The target was a bacterial hydrogenase 2 maturation protease, a type of enzyme that trims the large subunit of a hydrogenase. Its binding site was mostly helical, with exposed aliphatic side chains lying beside a more polar patch.

Target sequence: MTDRAPILVLGLGNELFTDEGLGIHAARRIEAMGLEGVDVLDGGTLGIALLPELEGRDAVLILDAMIMPEEPPGTVVKLQENELDRPVQMLFSAHQFGIGETIAAARLVGQAPTRLTAVGMVPFSLETGYGLSPEADGALVHMIDEALDVLTGWGIHA

Starting sequence of the 73-residue minibinder: SERRRRRRRRRRRQYRIVEEFLEVYEEVQDGIFEEAREMGFSREEILDIRVFLRMVFYEVLEMFREIFEREDQ

Here is the predicted structure of the unmutated complex.
């Protein structure tokens, strides 16, 4: 038995590739707010290790960079669970086992959260480099605002 | 109740099987991508492989779903 918050904010990505770290940076900003009822996890590029983290959660908010060829960089997108676990070309991170596969497995064994939402931003850069591009850093507030709107809708007081 | 306890034991076994599959699949997938990069596959070709591997993953999950449904009946 673990003493877990009912809501998990899960930041995904890779900080070593500029805006591929968007989800991790957004998660850190939210963690710094100290919200009651919320656990924040730097999920990085973890694959299967994320499955146990979903256990017992009422809701999970995923934060990540999203590759959307038809959308300009800086676009903030909100996706529901049914948009994440289908075999569709939707790459949050290019480097490992996808979160969609982990969610599908969790659903199969009855461990999926009741509510699952992803908030992402289209990156300005995916080049090698520590930290966000200046453009993404300036736009991060929009991703955080959308994330907070989701959390408020789930009953969190921010 | 004893019925609820048996259901929990069955669910734990199902979870372990899926977890073991995920571990193997992740290892295989990582190895395939590493080899493809070493062979000089383009980004587009690697994305095609990922789409294919994802389709295989979901087919295996569907097989598990069918097996687990029979066990739950």
């Amino acid at each position: 038995m673990t003493d877990r918050a009912p809501i998990l904010v899960l930041g995904l990505g890779n900080e070593l590739f500029t805006d591929e770290g968007l989800g991790i940076h957004a998660a850190r900003r939210i963690e710094a707010m100290g919200l009651e009822g919320v656990d924040v996890l730097d999920g990085g590029t973890l694959g299967i290790a994320l499955l146990p983290e979903l256990e017992g959660r009422d809701a999970v908010l995923i934060l990540d960079a999203m590759i959307m060829p038809e959308e300009p960089p800086g676009t903030v997108v909100k996706l529901q669970e049914n948009e994440l676990d289908r075999p569709v070309q939707m790459l949050f991170s290019a480097h490992q086992f996808g979160i969609g596969e982990t969610i599908a497995a969790a659903r199969l064994v009855g461990q999926a959260p009741t509510r699952l939402t992803a908030v992402g931003m289209v990156p300005f850069s995916l080049e090698t480099g520590y930290g966000l591009s200046p453009e993404a850093d300036g736009a991060l507030v929009h991703m955080i605002d959308e994330a907070l709107d989701v959390l408020t809708g789930w009953g969190i007081h921010a | 109740s004893e019925r609820r306890r048996r259901r929990r034991r069955r669910r734990r076994r199902q979870y372990r099987i899926v977890e073991e599959f995920l571990e193997v699949y992740e290892e295989v997938q990582d190895g395939i991508f590493e080899e493809a990069r070493e062979m000089g596959f383009s980004r587009e070709e690697i994305l095609d492989i990922r789409v294919f591997l994802r389709m295989v993953f979901y087919e295996v999950l569907e097989m598990f779903r069918e097996i687990f449904e029979r066990e739950d009946q």

Nothing was measured in a laboratory; all structures and outcomes were computed. Initially, helix 1 of the binder lay against target I48, L51, F97, A105, L108 and V109, while helix 2 reached target residues including P87, E101, A104 and L108. Each trial altered the best design so far, called the parent sequence, and was compared with it.

## Trial 1: position 64

With F to P at position 64, predicted affinity was severely compromised. In helix 2, F64 had rested on target L108, whereas the variant could not be placed reliably on the target. Proline lacks a backbone amide hydrogen and probably disrupted the helix.

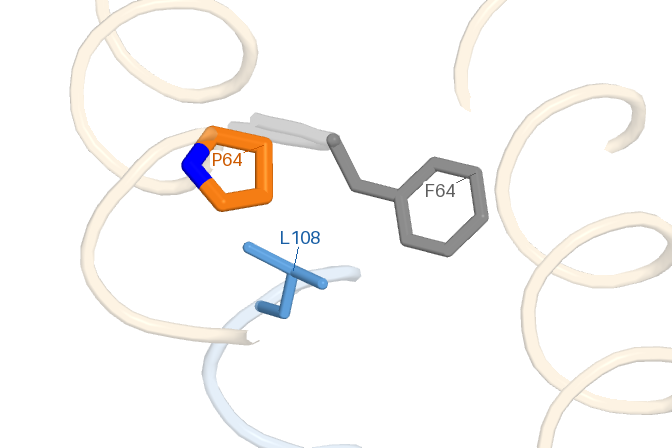
F to P at position 64 beside target L108, with the old side chain gray, the new one orange and target residues blue. The close-ups each come from a single predicted structure, whose polar contacts are dashed; only those that persist from model to model count as bonds in the text.

## Trial 2: positions 30 and 58

Here D to N at position 30 and Y to L at position 58 were examined. Predicted binding was essentially unaffected, and neither change was kept. Binder L58 retained contact with target P87 but lost the tyrosine's contact with target A104 and its hydrogen bond to the target D85 backbone. Position 30 lost only a marginal contact. A new hydrogen bond from binder Y25 to target E101 may have compensated.

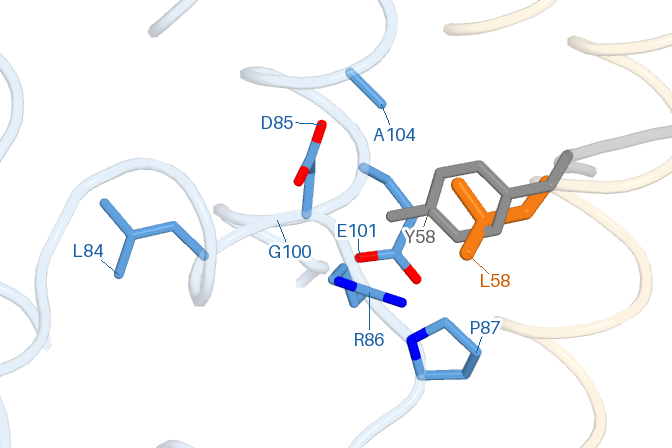
Y to L at position 58, with target D85, P87, E101 and A104.

## Trial 3: positions 19 and 47

The variant with E to Y at position 19 and L to E at position 47 was modelled as a stronger binder and became the parent sequence. In helix 1, E19 had only grazed target I48, whereas the tyrosine covered target I48, L51 and P52. Binder position 47 gave up its contact with target L91. An aromatic ring on a nonpolar patch plausibly explained the gain, although the changes were not separated.

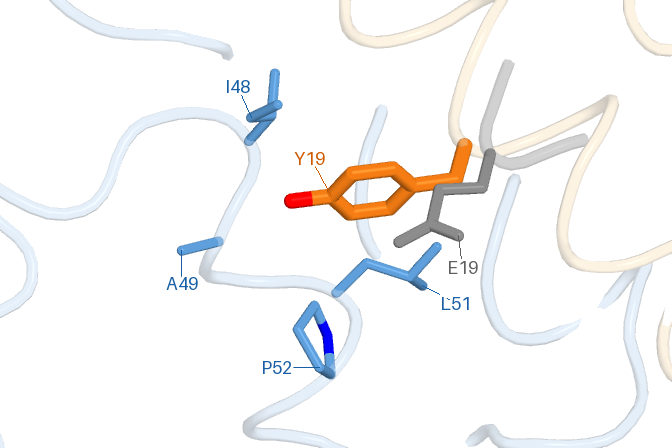
E to Y at position 19, with target I48, L51 and P52.

## Trial 4: position 65

The binder with R to Y at position 65 was a weaker predicted hit than the parent sequence. Both side chains met target L108, so the local contacts did not explain the decline. Elsewhere, binder L22 lost contact with target L51.

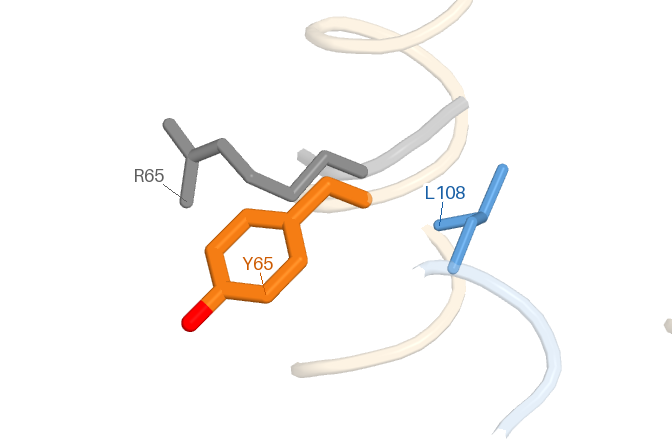
R to Y at position 65, with target L108.

## Trial 5: positions 43 and 61

With R to K at position 43 and L to F at position 61, computed affinity fell sharply. Position 43 made no lasting target contact in either form. Binder L61 had touched target A104, and phenylalanine also reached target A105 and L108, but binder E26 lost its hydrogen bond to the target I48 backbone. The ring may have been too bulky for close packing against these alanines.

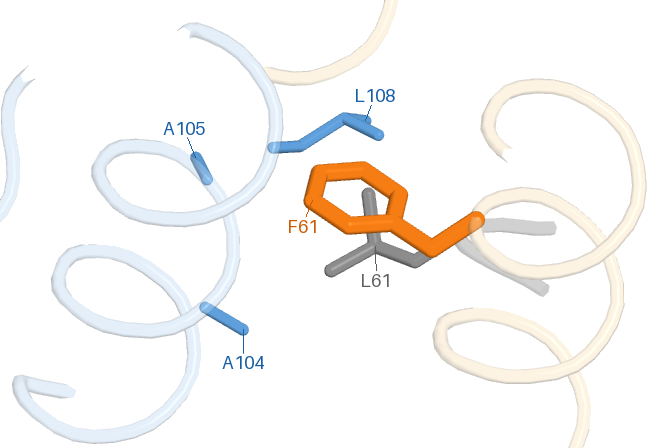
L to F at position 61, with target A104, A105 and L108.

## Trial 6: position 33

For F to H at position 33, predicted affinity was about unaltered, and the change was dropped. Phenylalanine had made no stable target contact, and histidine merely brushed target Q96, consistent with a peripheral position.

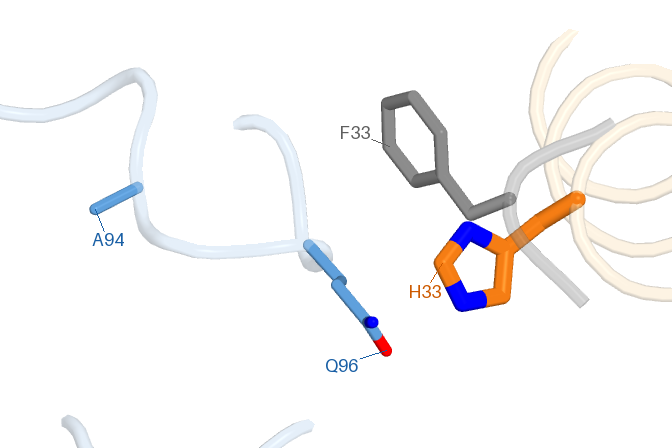
F to H at position 33, with target A94 and Q96.

## Trial 7: positions 23 and 33

This trial combined E to D at position 23 with F to L at position 33. Modelled binding was diminished. The shorter aspartate scarcely reached target I48, and position 33 stayed off the interface. Binder E26 lost its hydrogen bond to the target I48 backbone, but that had also happened without penalty in trial 6, leaving the cause uncertain.

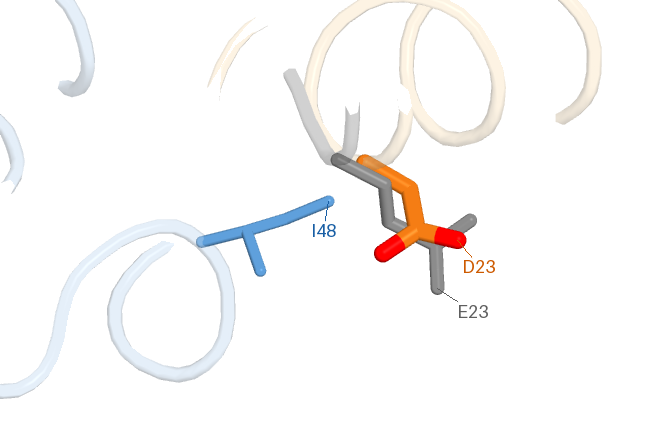
E to D at position 23, with target I48.

## Trial 8: positions 37 and 58

The variant with R to M at position 37 and Y to I at position 58 appeared weaker in the modelled complex. Position 37 held no target contact. In this parent sequence, Y58 lay against target P87, E101 and A104 and hydrogen-bonded to the target G100 backbone. Isoleucine only skimmed target A104, so the missing tyrosine was the likelier cause.

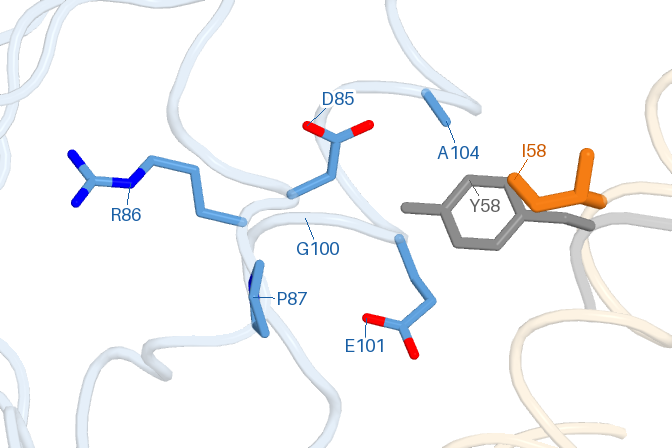
Y to I at position 58, with target P87, G100, E101 and A104.

## Trial 9: positions 19 and 58

The binder with Y to K at position 19 and Y to F at position 58 was predicted to be weaker than the parent sequence. Lysine left the patch formed by target I48, L51 and P52. Phenylalanine, lacking a hydroxyl, lost the hydrogen bond to target G100, and it no longer met target P87. Either change could have been responsible.

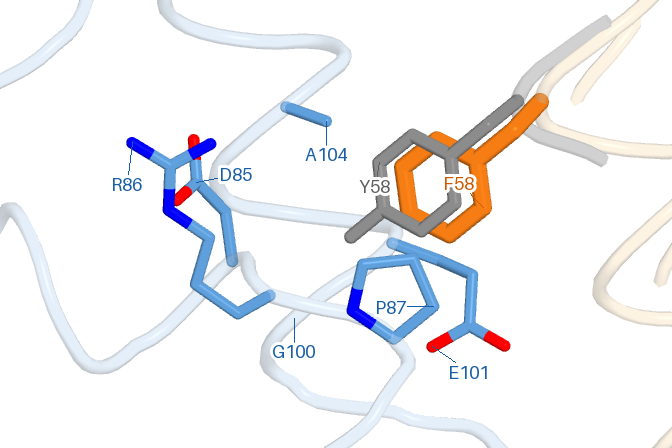
Y to F at position 58, with target P87, G100, E101 and A104.

## Trial 10: position 23

With E to I at position 23, expected affinity stayed roughly where it was, and the parent sequence was retained. Isoleucine did not preserve the glutamate's packing against target I48, which suggested that this contact was dispensable.

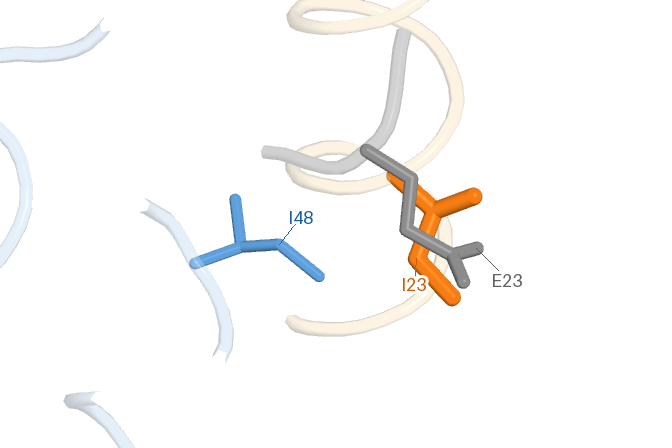
E to I at position 23, with target I48.

## Trial 11: positions 23 and 68

For E to N at position 23 with F to Q at position 68, predicted affinity was greatly compromised. Their respective contacts with target I48 and L108 became marginal, and binder Y19 also lost target I48. Given the tolerance at position 23 in trial 10, replacing a nonpolar ring with an amide beside a leucine was probably the costlier change.

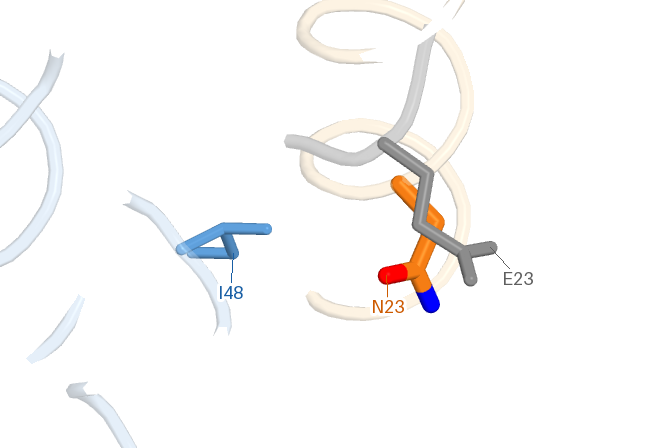
E to N at position 23, with target I48.

## Trial 12: positions 50 and 58

Here R to L at position 50 and Y to W at position 58 were examined. Computed binding was strongly diminished. Position 50 remained at the fringe near target A94. Tryptophan covered target P87, G100, E101 and A104 but lacked the tyrosine's hydrogen bond, and binder L22 lost target L51. The larger ring or the removed positive charge could have contributed.

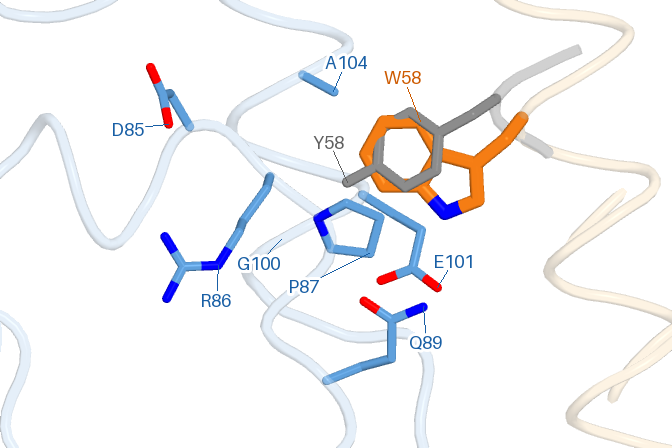
Y to W at position 58, with target P87, G100, E101 and A104.

## Trial 13: position 26

The variant with E to F at position 26 was modelled as a stronger binder and was carried forward. Glutamate had touched target F97 and hydrogen-bonded to the target I48 backbone; phenylalanine lay against target I48 and G98. The binder shifted, with its L22 trading target A105 for E101 and T102, and its Y25 leaving target F97 to hydrogen-bond with E101. Glycine leaves room for a flat ring, which may have favored the new arrangement.

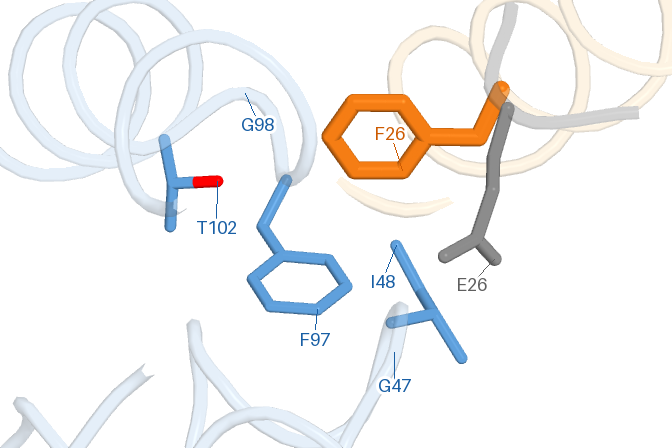
E to F at position 26, with target I48, F97, G98 and T102.

## Trial 14: position 18

The binder with V to I at position 18 was a stronger predicted hit and became the parent sequence. Both residues contacted target A105, L108 and V109 from helix 1. The extra carbon presumably filled the same hydrophobic space more completely.

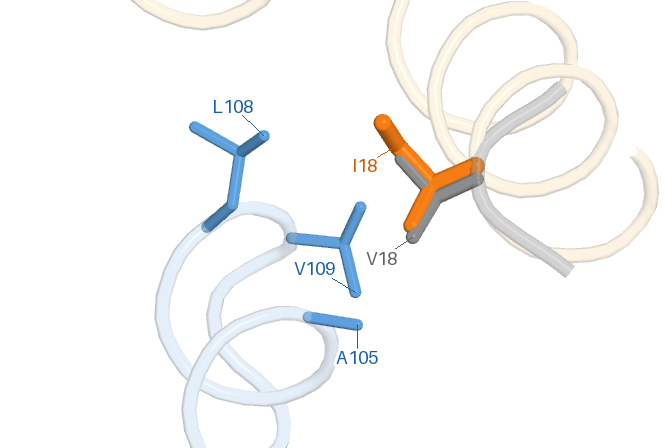
V to I at position 18, with target A105, L108 and V109.

## Trial 15: position 68

With F to D at position 68, predicted affinity fell steeply. The ring had rested on target L108, whereas aspartate found no stable partner. As in trial 11, a polar side chain seemed a poor substitute beside this leucine.

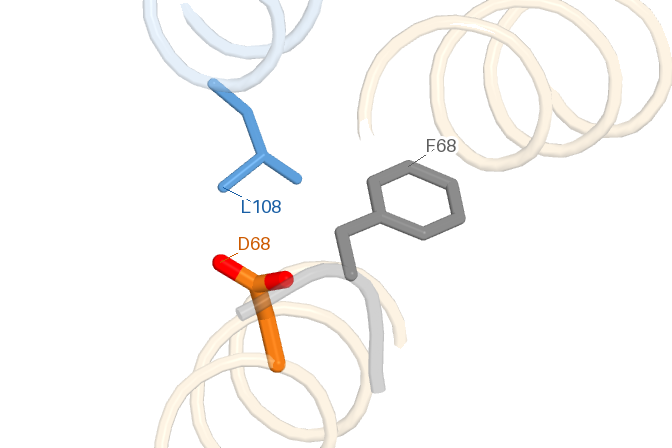
F to D at position 68, with target L108.

## Trial 16: positions 23 and 29

For E to K at position 23 with Q to R at position 29, predicted affinity was improved, and both were kept. Lysine maintained the contact with target I48. Glutamine had made no lasting contact, but the longer arginine donated a hydrogen bond to the target Q96 backbone. This may have outweighed the loss of binder F26 packing on target I48 and of the bonds from binder Y58 and R43 to target G100 and E20, although neither change was tested alone.

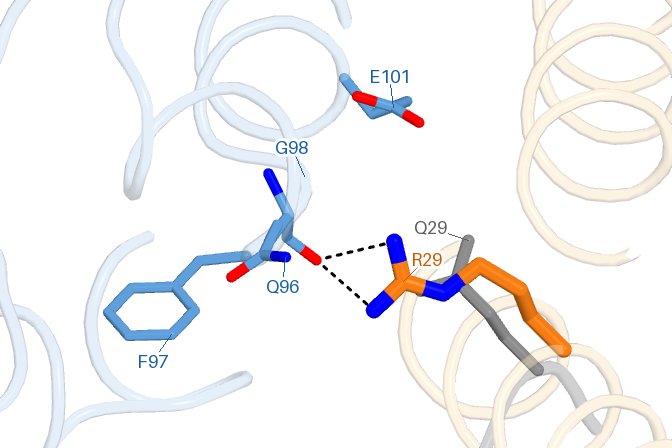
Q to R at position 29, with target Q96, F97, G98 and E101.

## Final design and target preferences

The best design came from trial 16 and was predicted to bind far better than the start. It carried I18, Y19, K23, F26, R29 and E47.

Final sequence: SERRRRRRRRRRRQYRIIYEFLKVYFEVRDGIFEEAREMGFSREEIEDIRVFLRMVFYEVLEMFREIFEREDQ

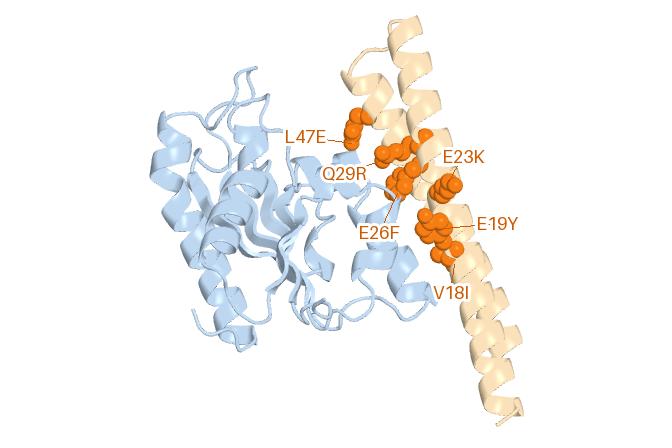
The final complex, with the target pale blue, the binder pale orange and side chains that differ from the start as orange spheres.

The predictions favored a largely nonpolar face on binder helix 1. Isoleucine at position 18 suited target A105, L108 and V109; tyrosines at 15 and 19 and leucine at 22 covered the region around target I48 and L51; and phenylalanine at 26 lay over target G98. On helix 2, they favored keeping L61, R65 and F68 around target L108.

The polar patch was matched by hydrogen-bonding and charged side chains, although their individual contributions were not isolated. Binder Y25 and R54 engaged target E101, binder R29 reached the target Q96 backbone, and binder E47, R50 and R54 met target H95.

The predictions argued against proline within helix 2, polar residues at position 68 and tyrosine at 65. Less certainly, because the changes were paired, they disfavored extra bulk at 58 or 61. Tyrosine remained the safest choice at 58, although leucine was tolerated in an early design.